# Shaping a minibinder for TraW

The target, the type-F conjugative transfer system protein TraW from Pseudomonadota: MAKLINYFSLSLLLVPTLLAKDLGCHGELFSIKEESLLEVIKRRLLNMQESGTLETYQKQLAEHAKKKALTPKPLHHIHHTQLPRSFYYDPTITLSEDLKDHEGRLFGRQGDKANPLEIIPLTKELLFIDGEDEPQVTWALSRTFPSKIILIKGQSLKLEERHHRPFYFDQLGLLTGRLGIKQVPARVFQEGTRLKIEELNINQLRSSHNE

The starting binder, 77 residues long: SSRLERLKEQSLFFVYIVKEFYKMLNPDGLQYINEFEEAVYEADTEEEIEEVIRSGIRYYSDTGKGTTANYLKALLQ

Predicted starting complex, target first:
């Protein structure tokens, strides 16, 4: 509880990104420019409310957010697997800078290395698929080991509703880019202290009973 | 540095690596590691930091992460 309050205090010190949250009018929290800008924004919102434009704007924002959530931007650079391949990914972290606690004391030095898989296991396999390809969806759902299904294309919320289990999306390709995945379906699992990545051809998988 | 300072340093390094792993692959589990971090910062004595680490050992043991529990046990050696 006290630490949660401290996080809010720390956020206030970084940037006034949480300006109006429960603080009221405290002059020390805003410069004259910031108070003037806030007043302009408030006045504009009041004008929109009086004209009915605010209600229309709120509807447009909600529809935009819904559309964005329903249809994530597809990763066009990732293709269906033509040539299966497998490779390892070493998740070892090398510190690019010194790490300091809240009092400025070092707890990690630049150049220090740690392999997270020596510390915490990957307890689910990651399955990267094209969610618009029903054979890949069927393949992913047929896995008997714990897995996390991550789309590079398709409507994750609709698939979750249809199949009654979570479907995730690799937003901006951050996971596939980090892991070096170029083809789907792809399977990622822990092998010793490394991740093994398998880019699989869906047609070969459909001819097997146990994948 | 004292045993208190060493254990806090090693615990914060553990926290950092676990957070980077979850950011890298899967954001599950961030709730507990954030609570653990807060407890590390709040510990003011050797006994307190050792109890924080022991609570982590229990949590990861109870959630099927024996490797993590063993890593934390090694810090107390």
């Amino acid at each position: 509880m006290a630490k949660l309050i401290n996080y809010f205090s720390l956020s206030l010190l970084l940037v006034p990104t949480l300006l109006a949250k429960d603080l009221g009018c405290h002059g020390e929290l805003f410069s004259i420019k910031e108070e003037s800008l806030l007043e302009v924004i408030k006045r504009r919102l009041l004008n929109m409310q009086e004209s009915g434009t605010l209600e229309t704007y709120q509807k447009q924002l909600a529809e935009h957010a819904k559309k964005k959530a329903l249809t994530p931007k597809p990763l066009h650079h990732i293709h269906h697997t033509q040539l299966p391949r497998s490779f390892y990914y070493d998740p070892t972290i090398t510190l690019s800078e010194d790490l300091k606690d809240h009092e400025g004391r070092l707890f990690g030095r630049q150049g220090d290395k740690a392999n997270p898989l020596e510390i915490i296991p990957l307890t689910k396999e990651l399955l990267f698929i094209d969610g618009e390809d029903e054979p890949q969806v069927t393949w992913a759902l047929s896995r008997t080991f714990p897995s996390k299904i991550i789309l590079i294309k398709g409507q994750s919320l609709k698939l979750e509703e249809r199949h009654h289990r979570p479907f995730y999306f690799d937003q901006l390709g951050l996971l596939t880019g980090r892991l070096g995945i170029k083809q789907v379906p792809a399977r990622v699992f822990q092998e010793g202290t490394r991740l093994k990545i398998e880019e699989l051809n869906i047609n070969q998988l459909r001819s097997s009973h146990n994948e | 540095s004292s045993r208190l300072e060493r254990l806090k340093e090693q615990s914060l390094f553990f926290v950092y690596i676990v957070k980077e792993f979850y950011k890298m692959l899967n954001p599950d589990g961030l709730q507990y590691i954030n609570e653990f971090e807060e407890a590390v910062y709040e510990a003011d004595t050797e006994e307190e930091i050792e109890e924080v680490i022991r609570s982590g050992i229990r949590y990861y043991s109870d959630t099927g992460k024996g490797t993590t529990a063993n890593y934390l046990k090694a810090l107390l050696q």

The site centres on a largely hydrophobic stretch of TraW, from A114 to L122. Target I93, L95 and F107 lie to one side, and L179, L195 and K148 to the other. The binder lays its first helix across this surface, with further contacts from helix 2, helix 4 and loops.

Every structure and every effect on binding described here is computed, not measured. Each mutant is compared with the parent sequence, meaning the best design up to that point, and all replacements are in the binder.

## Helix 1 and its flanking contacts

Problem: Binder F13, in helix 1, rests against target L95 and A114. Could you say whether F13→I is a favourable change?

Solution: No, it is predicted to be unfavourable. I13 leaves both partners for target F107, while binder D28 gains a hydrogen bond to target Y168. Isoleucine branches close to the backbone, which may suit this helical position poorly.

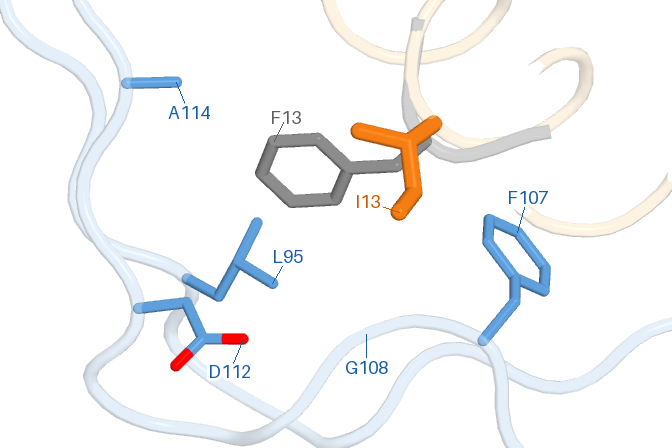
F13→I is shown with the old side chain gray, the new one orange, and target residues including L95, F107 and A114 blue. The close-ups each come from a single predicted structure, whose polar contacts are dashed; the description keeps to bonds found in a majority of the models.

Problem: Binder T68, in helix 4, hydrogen-bonds to the backbone of target I119 through both its own backbone and its hydroxyl. Does T68→I favour binding or disfavour it?

Solution: It strongly disfavours binding in the model. I68 touches target I120, but both hydrogen bonds disappear, and binder Y22 and K65 lose contact with that same target residue. Added hydrophobic surface apparently cannot substitute for this polar anchor.

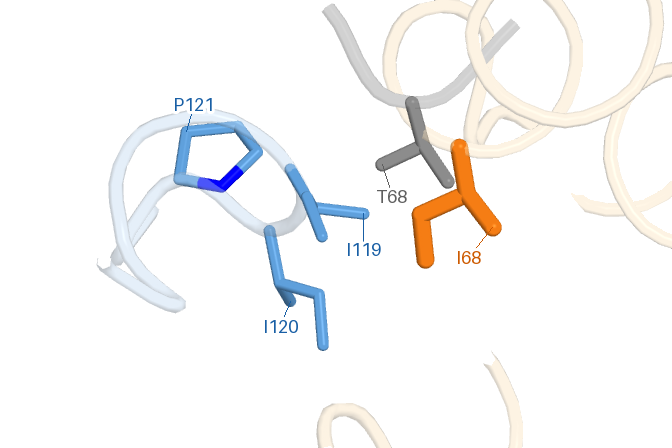
T68→I is shown beside target I119, I120 and P121.

Problem: What does F13→Y, which adds a hydroxyl to the ring lying on target L95 and A114, do to binding?

Solution: It leaves predicted binding about unchanged, and F13 stays. Y13 only grazes target F107, G108, K113 and A114, suggesting that the original packing is not essential.

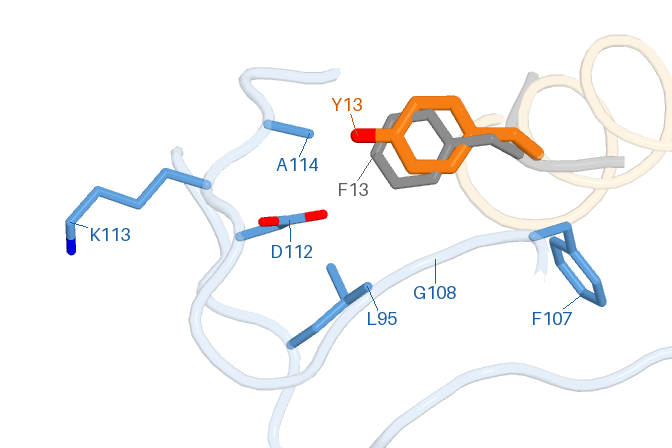
F13→Y appears among target residues including L95, F107, K113 and A114.

Problem: Binder Y41, in helix 2, leans on target loop residues D101 and H102. Imagine a mutant differing only by Y41→L. How would its affinity compare?

Solution: Computed affinity is comparable, and the parent sequence stands. L41 keeps only the contact with target H102, so an aromatic ring seems unnecessary here.

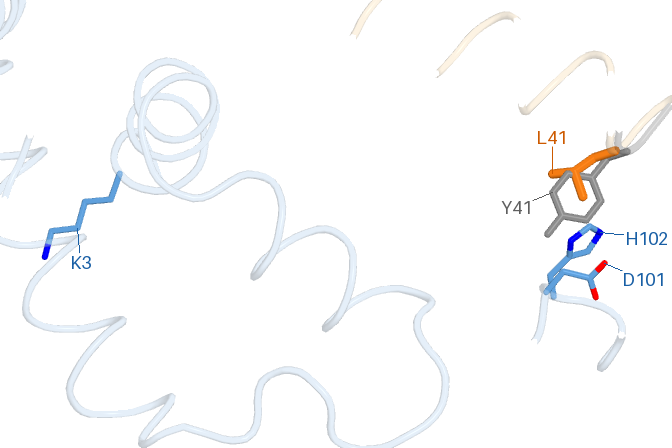
Y41→L is drawn with target K3, D101 and H102.

Problem: Binder I17, in helix 1, sits among target I93, A114, P116 and I119, while E38 in helix 2 has no lasting target contact. How would binding shift with I17→V + E38→P?

Solution: It is not expected to shift appreciably, and neither replacement is kept. V17 retains all its partners except target I93, P38 still has none, and binder L25 loses target L179. Valine probably preserves enough hydrophobic packing. Proline usually strains a helix, but the pair shows no net cost.

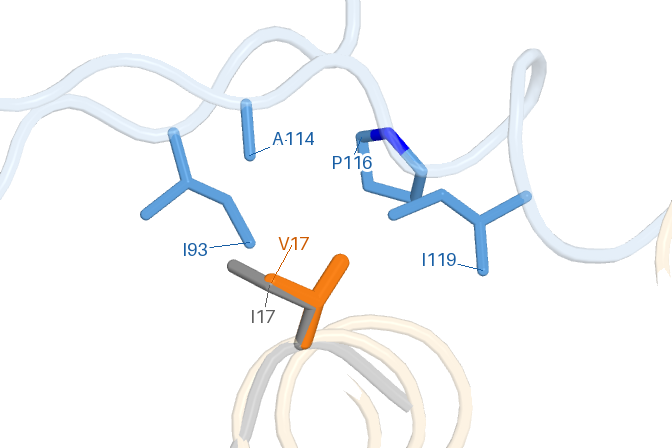
I17→V is shown against target I93, A114, P116 and I119.

Problem: Binder E37, also in helix 2, makes no consistent contact with TraW. Is E37→I a favourable change?

Solution: No, the prediction is highly unfavourable, and the binder can no longer be placed reliably on the target. The interface contacts do not explain this. An effect on the binder's own fold is one possibility.

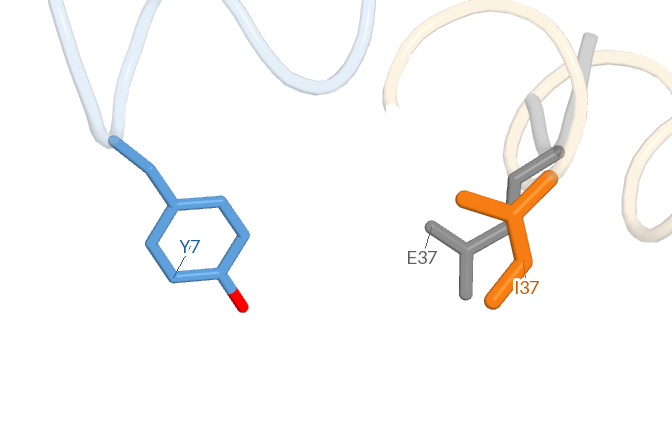
E37→I is drawn with target Y7.

Problem: In helix 1, binder E9 touches target F107, and binder Y22 touches target I120. Does E9→L + Y22→E favour binding or disfavour it?

Solution: It favours predicted binding, and this mutant becomes the parent sequence. L9 meets target D101, R105 and F107, and binder E5 also reaches target R105, while E22 has no regular partner. Leucine plausibly fits the aromatic face of target F107 better than a charged glutamate does, but neither replacement is tested alone, so the credit cannot be assigned.

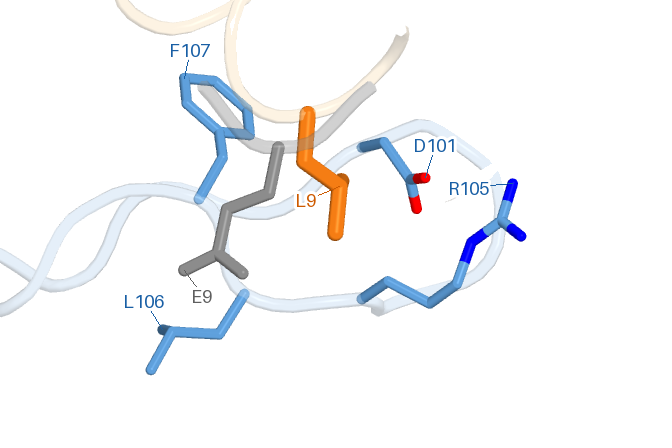
E9→L is shown beside target D101, R105, L106 and F107.

## The central hydrophobic stretch and its rim

Problem: Binder F21, in helix 1, nestles among target P116, L117, I120, P121 and L122, while binder T68 hydrogen-bonds to target I119. What does F21→V + T68→L do to binding?

Solution: It severely impairs modelled binding, leaving no trustworthy bound arrangement. Valine is much smaller than phenylalanine, and leucine lacks threonine's hydroxyl. Either loss, or both, could be responsible.

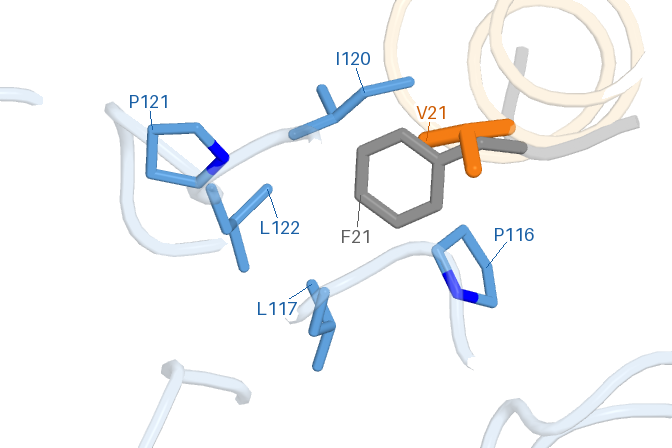
F21→V appears with target P116, L117, I120, P121 and L122.

Problem: Binder loop residue K65 lies along target I120, P121 and T123. How would the affinity of a mutant differing only by K65→H compare?

Solution: Its predicted affinity is lower than that of the parent sequence. H65 keeps only target T123. Binder T67 gains target P121, but binder F21 and L25 each lose a contact, and T68 loses its backbone-to-backbone bond with target I119. Lysine's long, flexible chain probably follows this rim better than a compact ring.

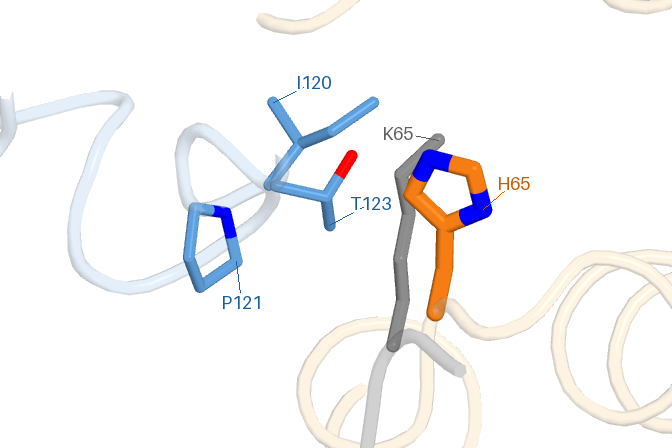
K65→H is shown near target I120, P121 and T123.

Problem: Binder I17 now contacts target A114, P116 and I119, and binder F21 covers target P116, L117 and I120 through L122. How would binding shift with I17→Y + F21→W?

Solution: It is expected to weaken greatly. Y17 trades target P116 for I93 and L95. W21 gives up target P121 and L122, reaches P91 and L195, and hydrogen-bonds to the I120 backbone. Binder L25 moves from target L122 to L175. Despite the new contacts, the two larger side chains together may distort a close fit.

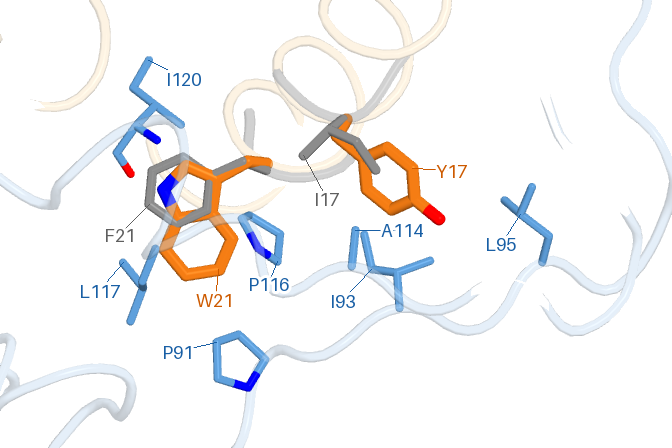
I17→Y + F21→W is drawn among target residues including P91, I93, P116 and I120.

Problem: Binder G64 just brushes target T123, and its loop neighbour K65 spans target I120, P121 and T123. Could you say whether G64→S + K65→I is favourable?

Solution: No, it is computed to be unfavourable. S64 still only skims target T123, I65 keeps just target P121, and binder F21 loses that proline. As with histidine, reduced reach at position 65 may matter, although losing glycine's flexibility could contribute.

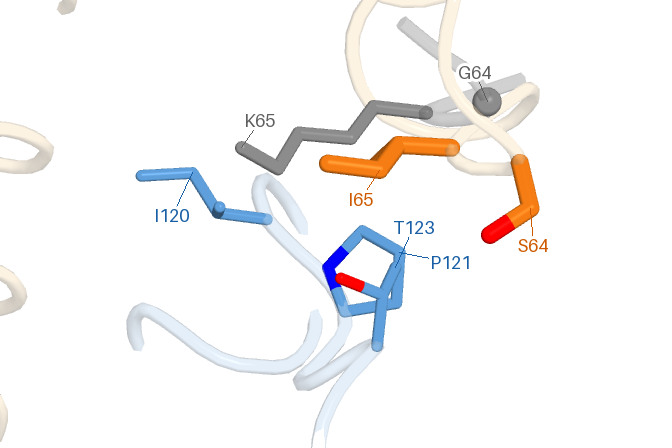
G64→S + K65→I is shown with target I120, P121 and T123.

Problem: Binder L25, at the end of helix 1, contacts target L122 and L195, while binder Y41 meets target D101 and H102. Does L25→K + Y41→G favour binding or disfavour it?

Solution: It heavily disfavours predicted binding, and no dependable complex emerges. Lysine would bring a charge among leucines, while glycine removes a side chain and may loosen helix 2. Their effects cannot be separated here.

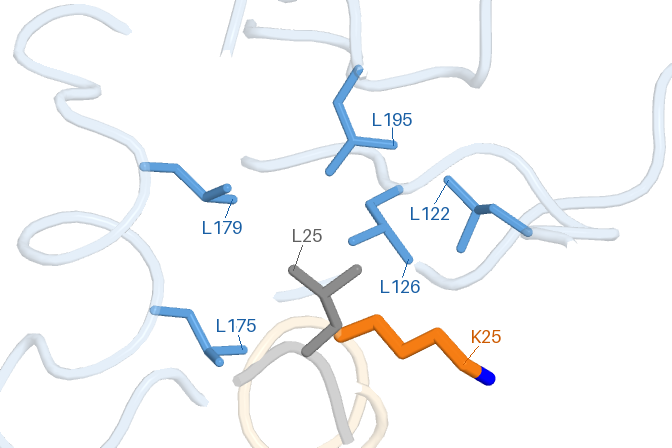
L25→K appears beside target L122, L126, L175, L179 and L195.

Problem: Binder I17 fits against target A114, P116 and I119. What does I17→E do to binding?

Solution: It sharply impairs computed binding, and the binder's position on TraW becomes uncertain. Burying a carboxylate among these nonpolar side chains probably strips away its water without supplying a partner for the charge.

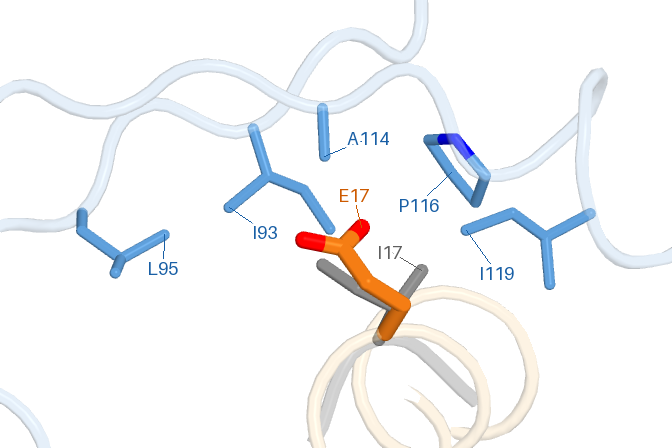
I17→E is overlaid on the parent sequence's pose, with target I93, L95, A114, P116 and I119.

## Target K148 and the leucine pocket

Problem: Binder D28, in helix 2, pairs with target K148 in the starting design but has no stable partner in the parent sequence. Imagine changing only D28→E. How would affinity compare?

Solution: Predicted affinity is higher, and the replacement is carried forward. E28 forms a salt bridge with target K148, although binder F21 loses target P121 and L122. The extra methylene likely lets the same negative charge reach the lysine more comfortably.

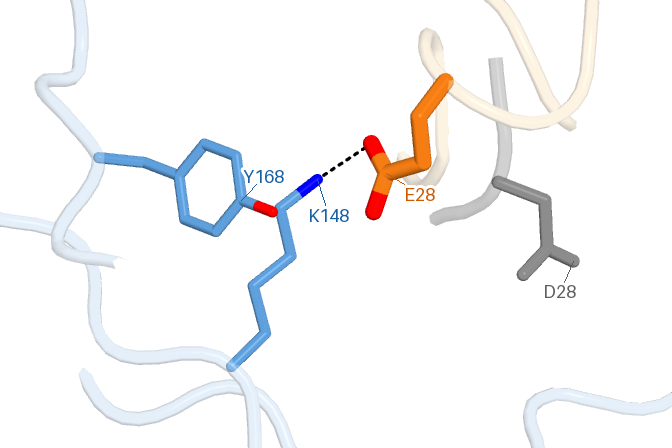
D28→E is drawn with target K148 and Y168.

Problem: Binder L25 now touches target L122 and L175, and its backbone hydrogen-bonds to target K148. How would binding shift with L25→F?

Solution: It is expected to strengthen, and F25 joins the parent sequence. The ring contacts target L126, L175, L179 and L195, and the backbone bond survives. Binder F21 regains target P121 and L122, while binder I17 loses target I93. Phenylalanine probably fills this leucine-lined pocket more completely.

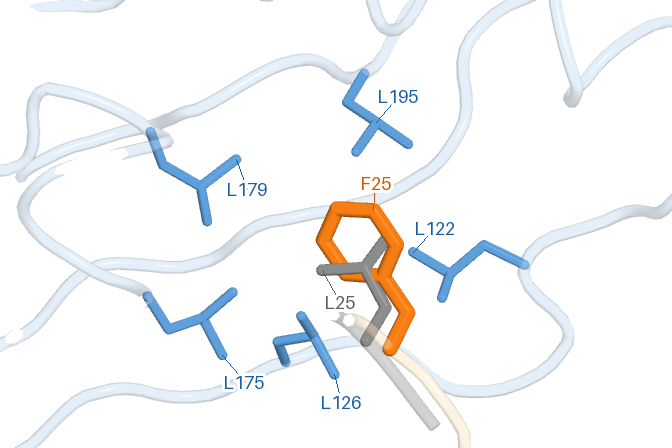
L25→F is shown among target L122, L126, L175, L179 and L195.

## Helix 4 and the edges of helix 1

Problem: Binder T68 still holds the backbone of target I119 through its own backbone and hydroxyl. Is T68→S a favourable change?

Solution: It is predicted to be neutral, so T68 stays. S68 keeps both hydrogen bonds, and binder T67 gains contact with target E118. Set beside the isoleucine mutant, this suggests that threonine's hydroxyl matters more than its methyl group.

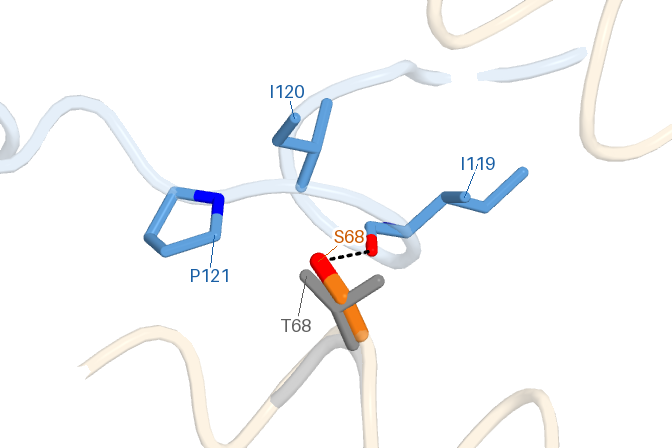
T68→S appears beside target I119, I120 and P121.

Problem: Binder K23, in helix 1, has no persistent target contact, whereas T68 bonds to target I119. Does K23→E + T68→S favour binding or disfavour it?

Solution: Neither, it seems from the model, and the pair is not kept. E23 finds no partner and S68 preserves the hydrogen bonds. Binder T67 again meets target E118, while binder N26 loses its bond to target K148. Since serine alone is also neutral, the charge reversal appears to matter little.

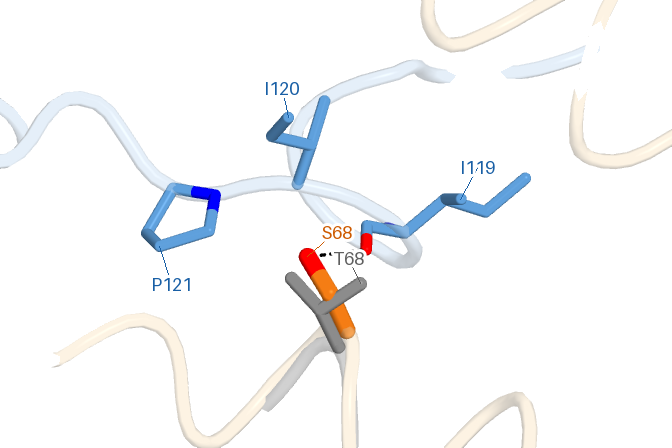
T68→S in the double mutant is drawn with target I119, I120 and P121.

Problem: Binder F13 now rests only on target A114. What does F13→L do to binding?

Solution: It leaves computed binding roughly unchanged, and F13 remains. L13 shifts to target F107, and binder Y16 gains target I93. Isoleucine makes the same shift yet fares worse, so that contact does not explain the difference. Leucine's greater ease in a helix might, though the two mutants have different parent sequences.

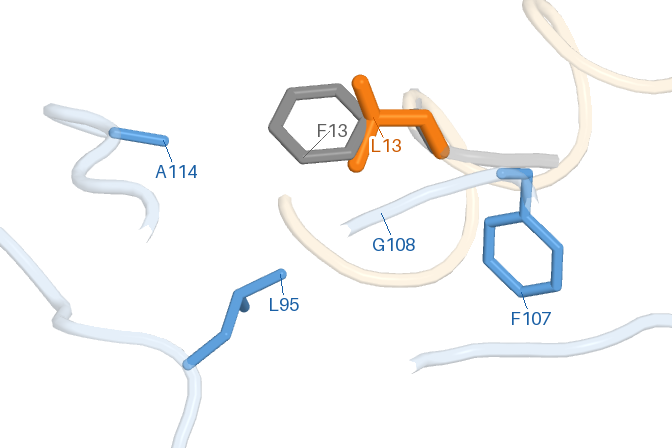
F13→L is shown with target L95, F107, G108 and A114.

## The whole interface

The best design carries E9→L + Y22→E + L25→F + D28→E. Its interface is modelled with confidence, and it is predicted to bind far better than the starting binder.

Its sequence: SSRLERLKLQSLFFVYIVKEFEKMFNPEGLQYINEFEEAVYEADTEEEIEEVIRSGIRYYSDTGKGTTANYLKALLQ

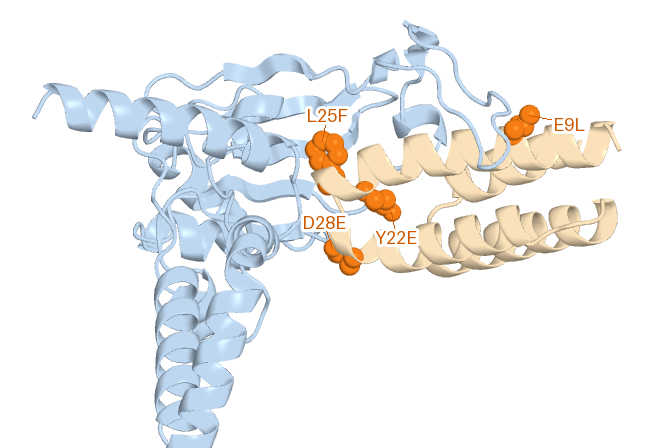
The final complex shows the target in pale blue and the binder in pale orange, with side chains that differ from the start as orange spheres.

The predictions favour a closely fitted hydrophobic face on binder helix 1. That means a compact aliphatic residue at 17, phenylalanine at 21 over the target's P116 to L122 stretch, and phenylalanine at 25 in the leucine pocket. Leucine at 9, beside target F107, is favoured in combination with glutamate at 22.

Around this core, they favour glutamate at binder position 28 to reach target K148, lysine at 65 along the rim, and threonine or serine at 68 to bond with the backbone of target I119. Binder position 13 accepts phenylalanine, tyrosine or leucine, and 41 accepts tyrosine or leucine.

They argue against glutamate at 17, histidine at 65, and isoleucine at 13, 37 or 68. From paired replacements alone, they also caution against enlarging 17 and 21 together, shrinking 21, placing lysine at 25 with glycine at 41, and placing serine at 64 with isoleucine at 65.